Biochemist: The target is the cell division protein SepF from Oceanivirga, possibly a single domain of it. Two sequences set the scene.

Target: MAVKFGKFINNESGEETFDFGLKIIRPLNYSSGARKIAELIKQKNIVAFNLENLSSEEAQRTYDFILGATTVLGGRIEKITDKVYASIPASISVENLEEKEEQIEE

Starting binder, an 85-residue minibinder: RRSFALIFADPDRPSDTFAFAYDRRSGRVIAAPRFAPGDDGDRVYDPNLPPEEIRRIFDRARPVAERDPAALRAYDEALRLFERQ

Here is the predicted structure of the unmutated complex.
């Protein structure tokens, strides 16, 4: 069974310090969970969010809400595994070791 | 050596989500706690976690990392840095 993962490196500090926040959250519902995650993203955290406790409909709504918030702030979402994603702020580079080992046909 | 955060999860048990971070200024490696069943909560990196607790989190994460050679390589890098402390 394959495991998904990501490695994140701060490119803007020049000193590459761990001054960014790292949060992990598993919301119980869309109504409060999506807004809580978006607020953490606004604070420039890397936010891993686990949607396993949501119905498929609420999981999709939560994901879409977070994608919108992430995109407006210039970040991106990385999939860690089924139901677990991370919102990555624009200031952080992603070094995904699984993606780096994929063959590049060049 | 750069600062980094490493996040991975077991696709068969998404509640087994693991996060580690290395801060090159302090030289410290930390880990976020795992979710308990039924928990809803933020997990914030805590630089004061005792080393024995961080090691237990590494131990619990290792079987998940072993499923993928690239994940294991990242896991081993973080563990090596942690054990240098």
């Amino acid at each position: 069974m394959a495991v998904k993962f990501g490695k994140f490196i701060n490119n803007e500090s020049g000193e590459e310090t761990f001054d960014f926040g790292l949060k992990i959250i598993r919301p119980l519902n869309y109504s409060s969970g999506a807004r809580k995650i978006a607020e953490l993203i606004k604070q420039k955290n890397i936010v891993a969010f686990n949607l396993e406790n949501l119905s498929s409909e609420e999981a999709q709504r939560t994901y879409d809400f977070i994608l919108g918030a992430t995109t407006v702030l210039g970040g991106r979402i990385e999939k860690i595994t089924d139901k677990v994603y991370a919102s990555i702020p624009a200031s952080i580079s992603v070094e995904n070791l699984e993606e780096k080992e994929e063959q590049i046909e060049e | 050596r750069r600062s980094f955060a490493l996040i991975f999860a077991d696709p068969d048990r998404p509640s087994d989500t693991f996060a580690f971070a290395y801060d090159r200024r302090s030289g410290r490696v930390i880990a976020a706690p795992r979710f308990a069943p039924g928990d809803d909560g933020d997990r914030v990196y805590d630089p004061n976690l005792p080393p024995e607790e961080i090691r237990r989190i590494f131990d619990r994460a290792r079987p998940v990392a072993e499923r993928d050679p690239a994940a294991l390589r990242a896991y081993d890098e973080a563990l090596r840095l942690f054990e240098r402390q």

Every structure and outcome here is computed; none of these binders has been made or tested, so all binding effects are predictions. The first design combines A9E, on the binder's first strand, with R67I, on its first helix. How does it compare with the starting binder?

Structural biologist: It is inferior by the score, by a wide margin, so the starting binder remains the incumbent. There, A9 only grazes target V3, K4, I80 and T81, while R67 lies against target M1 and V3. The model can't place the edited binder with confidence, so its new contacts can't be read. Perhaps the longer side chain at 9 crowds a spot that suits a small one, but the two edits aren't separated.

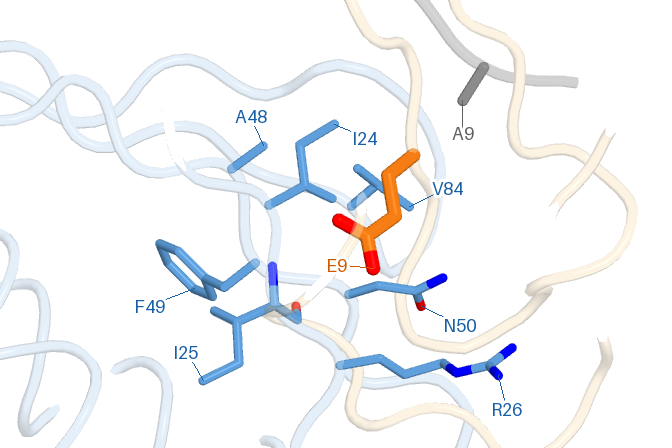
A9E laid onto the earlier design's pose, with the old side chain gray, the new one orange and target residues, including I24, R26, N50 and V84, blue. In every panel, a dashed line is a polar contact in that particular model; the description keeps to bonds found in a majority of the models.

Biochemist: The next design carries A5E on strand 1 and D23E on strand 2. What happens?

Structural biologist: Predicted affinity decreases sharply, and the incumbent stands. A5 pairs backbone to backbone with target F8 and sits against the rings of target F8 and F20; D23 rests on target F18. With the edits, no trustworthy placement emerges. A likely reason is that glutamate brings charge to a nonpolar, aromatic patch at position 5. D23E keeps its charge, but its share of the loss is unknown.

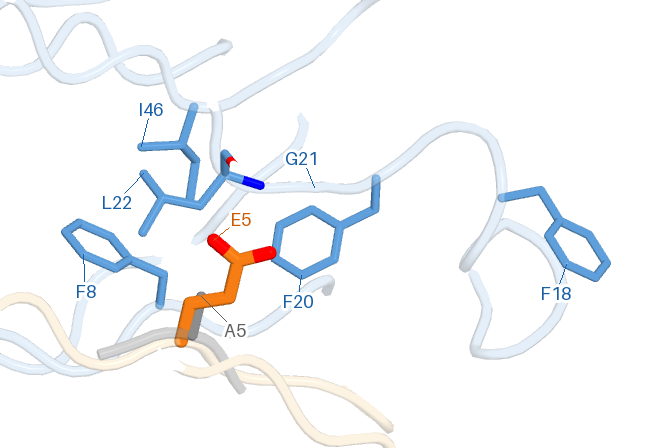
A5E beside target residues F8, F18, F20, L22 and I46.

Biochemist: What about a positive charge at the same place, A5K, together with R2Y in the loop before the strand?

Structural biologist: This design also scores far below the incumbent, which is unchanged. R2 packs against target I9 in the incumbent, and A5 has the contacts just described. Again the model gives no reliable pose. Lysine, like glutamate, is long and charged, which probably sits poorly against target F8 and F20. R2Y could contribute too.

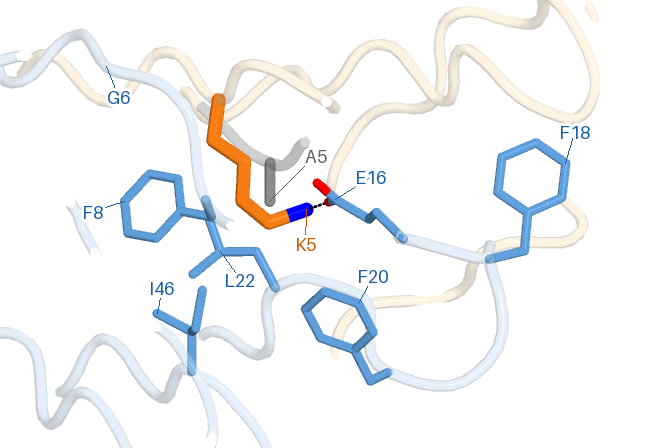
A5K beside target residues F8, E16, F18, F20 and I46.

Biochemist: Now three edits at once: F35Y and R43K, both in loops, and R67L on helix 1.

Structural biologist: The calculation strongly disfavors them, so nothing is carried forward. In the incumbent, F35 covers target I24, I25 and R26; R43 shares a backbone-to-backbone hydrogen bond with target I24 and packs on it; R67 touches target M1 and V3. The edited pose is too uncertain to compare. All three are fairly modest swaps on paper, and the old contacts don't explain so large a loss.

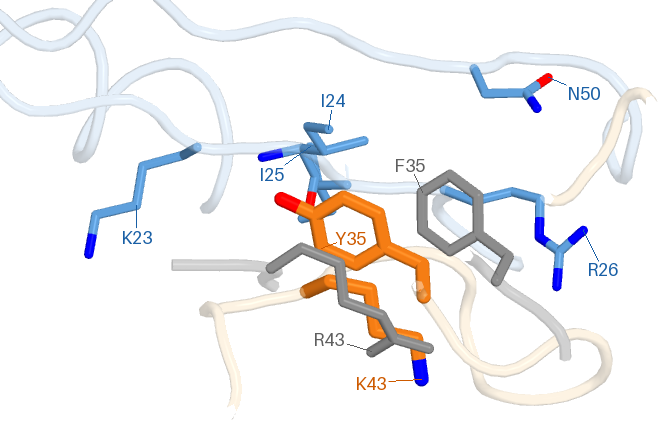
F35Y and R43K laid onto the earlier design's pose, near target residues K23, I24, I25, R26 and N50.

Biochemist: And S3H, in the N-terminal loop, with A9M on strand 1?

Structural biologist: It is expected to be a much weaker binder than the incumbent, which stays. S3 has only light contact with target F8, I9 and F18, and A9 is the same lightly touching alanine as before. No dependable pose is available for the pair. Methionine has no charge, so charge alone wouldn't account for trouble at position 9; size might, though S3H could equally be at fault.

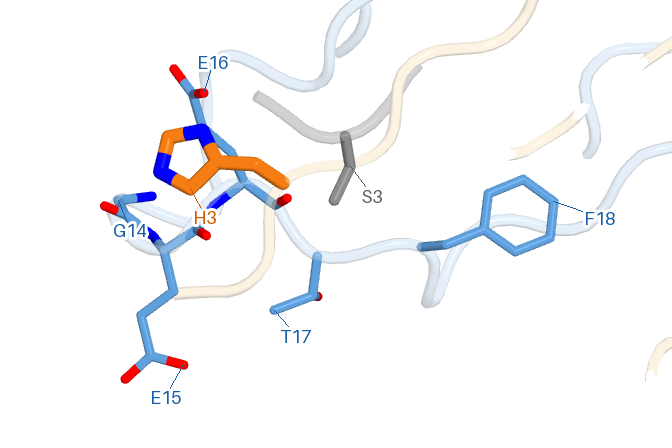
S3H laid onto the earlier design's pose, near target residues G14, E15, E16, T17 and F18.

Biochemist: The next pair lies in loops: R34D and Y45R.

Structural biologist: This one is superior by the score, so both edits enter the incumbent. The contacts don't show why. Position 34 has no lasting contact with the target before or after. Y45 grazes target L22, and R45 has no stable partner in this model. Binder P11 even loses its packing on target M1.

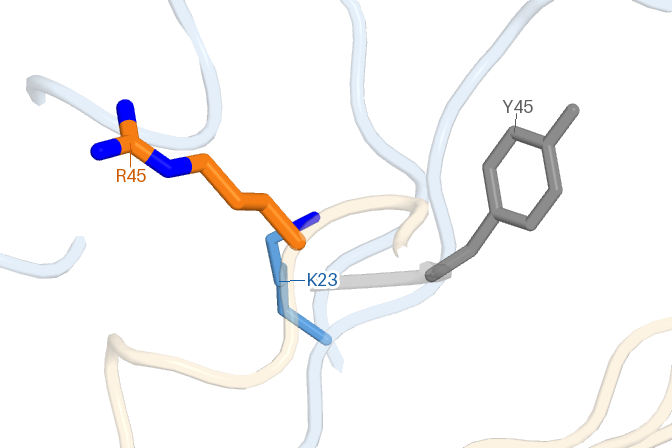
Y45R near target residue K23, with the old binder laid onto the new pose.

Biochemist: On that new incumbent, T17L goes into strand 2 and R43E into a loop. What does the model say?

Structural biologist: The design scores below the incumbent, and neither edit is kept. Yet the contacts look richer. T17 merely brushes target I24 and V84, while L17 packs on both. R43 has no steady partner in this incumbent, and E43 lightly meets target I24 and K36. Binder G41 and D42 also gain hydrogen bonds, to target R26 and S32. The contact list leaves the loss unexplained.

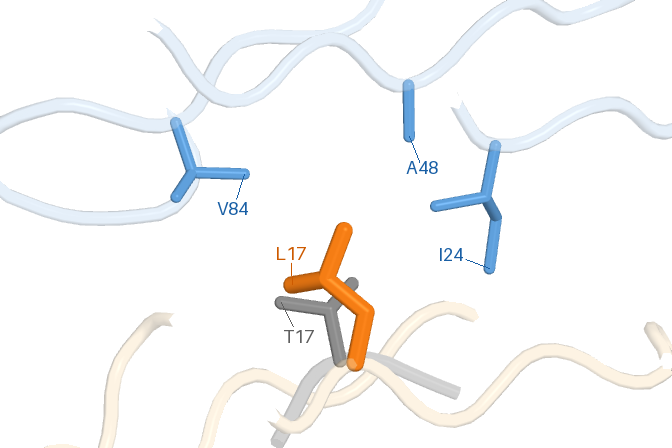
T17L beside target residues I24, A48 and V84.

Biochemist: Then come P33S at the end of strand 3, and F35N and P47G in loops.

Structural biologist: Predicted affinity increases, and all three are carried forward. S33 grazes target I24 just as P33 did. F35 gives up its packing on target I24, I25 and R26, and N35 makes no steady contact here. G47, however, gains a backbone-to-backbone hydrogen bond with target L22, perhaps because glycine lacks proline's backbone constraint. Nearby, binder D34 now packs on target I24 and R26, and binder I30 on target L22. A salt bridge from binder E77 to target K7 disappears. Which edit matters most can't be told.

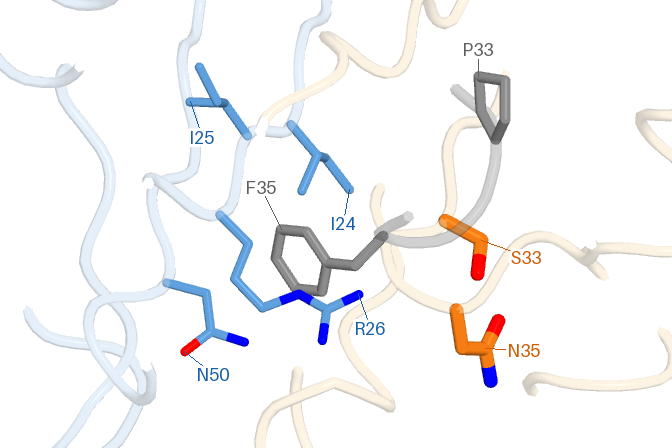
F35N and P33S near target residues I24, I25, R26 and N50.

Biochemist: Position 5 returns with A5R, alongside L6I on the same strand and A74T on helix 2.

Structural biologist: The calculation disfavors this design heavily; the incumbent holds. This time there is a pose to inspect. R5 packs on target F8 and I46, hydrogen-bonds backbone to backbone with target G6 and forms a salt bridge with target E78. I6 still covers target F5, and T74 touches target F5 and L97. Elsewhere, binder P14 loses its packing on target E52 and K83. The new salt bridge may not repay the cost of placing a charge against target F8, though three edits share the result.

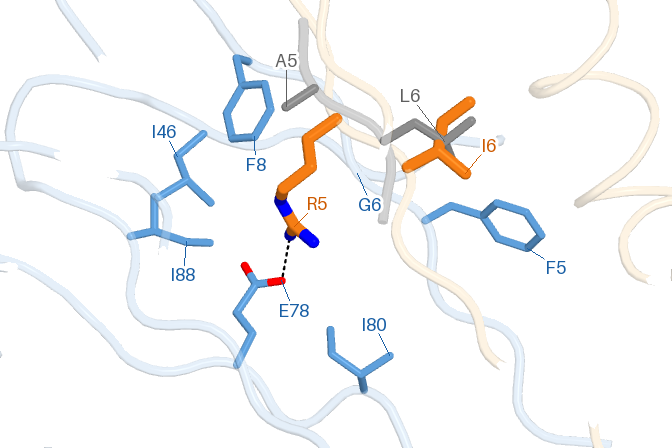
A5R and L6I near target residues F5, G6, F8, I46 and E78.

Biochemist: Next, S15D and R25Y, both in loops.

Structural biologist: It is expected to be a weaker binder, so the incumbent is kept. S15 skims target R26, N50 and E52. D15 gains a salt bridge with target R26 but also sits near target E52, and that repulsion may offset the gain. Y25 keeps R25's packing on target E16 without its positive charge. Binder R24 picks up a salt bridge with target E15, while binder P11, P14 and A21 each lose a contact.

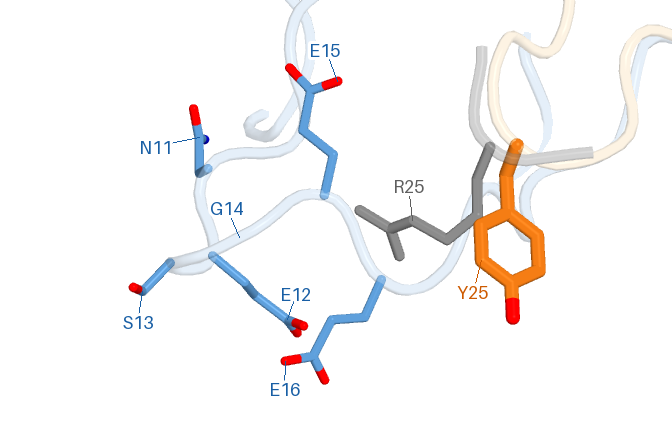
R25Y near target residues N11, E12, G14, E15 and E16.

Biochemist: P14I and R45P, again in loops?

Structural biologist: Far inferior by the score, and the incumbent is untouched. I14 keeps the backbone hydrogen bond to target N50 and the packing on target E52, but leaves target K83. R45, by now settled against target I24 with a backbone-to-backbone hydrogen bond, becomes a proline that only skims target K23. Proline is poorly suited to such backbone pairing, which may explain much of the drop, though P14I is not cleared.

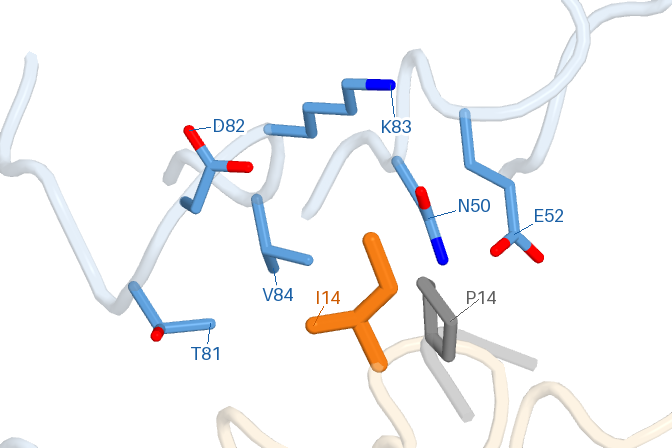
P14I near target residues N50, E52, T81, K83 and V84.

Biochemist: Then L49G in a loop and D68M in the turn between the helices.

Structural biologist: This design scores above the incumbent and replaces it. D68 packs on target V3 but lies close to target E98, a like charge. M68 removes that clash of charges and reaches both target M1 and V3, a sensible match of nonpolar groups. Position 49 touches nothing steadily before or after, so its role is unclear. Some smaller contacts shift around target F18 and F20.

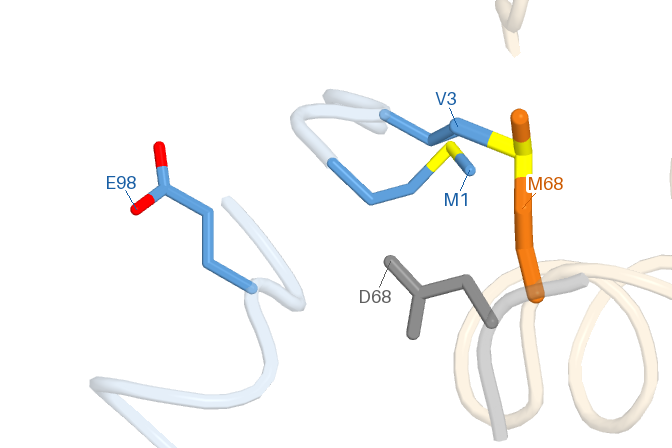
D68M near target residues M1, V3 and E98.

Biochemist: From there, three trims of nonpolar side chains: L6V, M68L and A74G.

Structural biologist: The score is essentially level, so the incumbent stays. V6 still packs on target F5. L68 holds target V3 but lets go of target M1, and G74 only skims target F5, where A74 packs. Similar nonpolar character may be enough here, although opposing effects could also cancel.

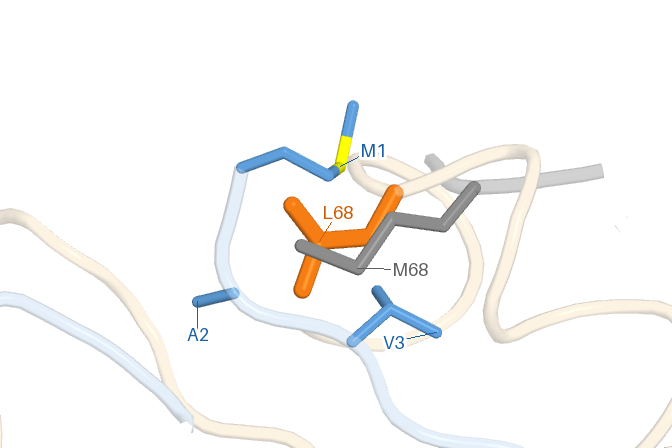
M68L near target residues M1, A2 and V3.

Biochemist: P14H and S26Y are next, both in loops.

Structural biologist: Predicted affinity decreases, and the incumbent remains. H14 preserves the backbone hydrogen bond to target N50, adds one to target T81 and packs on target T81, K83 and V84, but gives up target E52. Y26 grazes target F18, where S26 has no steady contact. Binder R73 even gains a salt bridge with target E101. On contacts alone, the loss isn't explained.

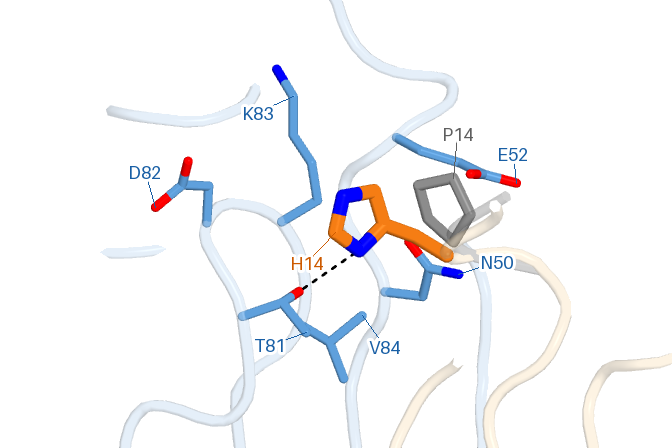
P14H near target residues N50, E52, T81, K83 and V84.

Biochemist: The following design joins D34E to R45P.

Structural biologist: It scores far below the incumbent, which is retained. E34 keeps D34's salt bridge with target R26 and hydrogen bond to target N50, and is no longer close to target E52. P45 loses both the backbone pairing and the packing on target I24, and binder V44 leaves target L40. The lost backbone pairing is the likelier culprit, but D34E is not tested alone.

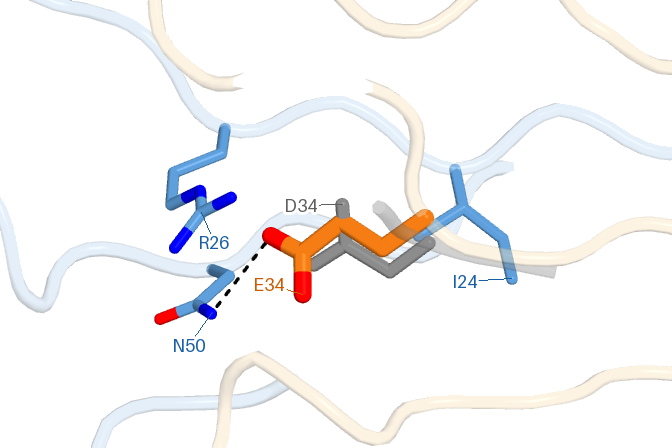
D34E near target residues I24, R26 and N50.

Biochemist: Last, A9L on strand 1 with M68L in the helix turn.

Structural biologist: The calculation disfavors it, so the incumbent survives. L9 swaps light contact with target I80 and T81 for equally light contact with target V3 and K4. L68 only grazes target V3 and F5, whereas M68 packs on target M1 and V3. Weaker nonpolar packing at 68 may contribute, but M68L also appears in the design that came out level, so A9L is a reasonable suspect.

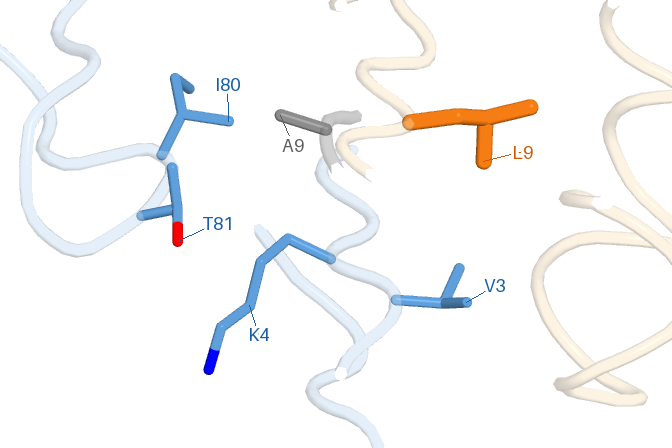
A9L near target residues V3, K4, I80 and T81.

Biochemist: Which design finishes best, and what does it contain?

Structural biologist: The best is the one that brought in L49G and D68M, on top of R34D, Y45R, P33S, F35N and P47G. It scores far above the starting binder, with a confidently modelled interface.

Final binder: RRSFALIFADPDRPSDTFAFAYDRRSGRVIAASDNAPGDDGDRVRDGNGPPEEIRRIFDRARPVAERMPAALRAYDEALRLFERQ

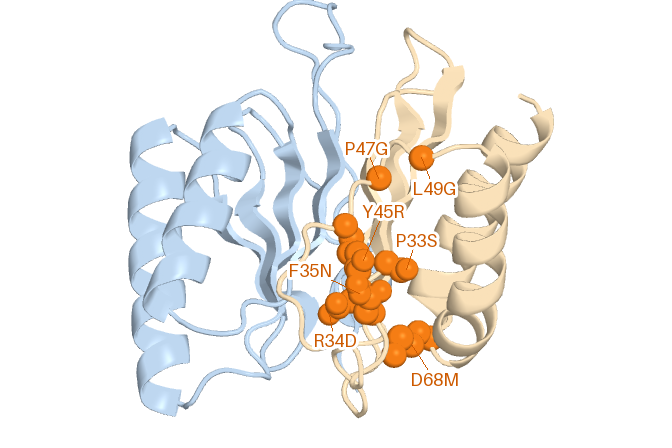
The whole final complex, with the target pale blue, the binder pale orange and the side chains that differ from the start shown as orange spheres.

Biochemist: So what does this target want from a binder?

Structural biologist: The predictions favor a first strand that is nonpolar and closely fitted. Binder L6 covers target F5, and I7 meets target I80. Position 5 should stay small: lysine, glutamate and arginine all appear in designs that fall far behind. Position 9 also seems to prefer alanine, since glutamate, methionine and leucine all sit in losing designs, though never alone.

At the loops, backbone pairing matters. R45 and G47 pair with target I24 and L22, and both designs with proline at 45 lose heavily. P14 is best left alone, as isoleucine and histidine each accompany a loss even with the hydrogen bond to target N50 intact.

Charge helps where it finds its opposite: binder D34 with target R26, D42 with target K36, D46 with target K23. Acids near target E52 or E98 deserve caution. Position 68 favors a nonpolar side chain against target M1 and V3, methionine being the safer choice and leucine possibly adequate. Small alanines at 70, 71 and 74 fit around target F5. Finally, extra contacts are no guarantee: several designs gain them and still score lower.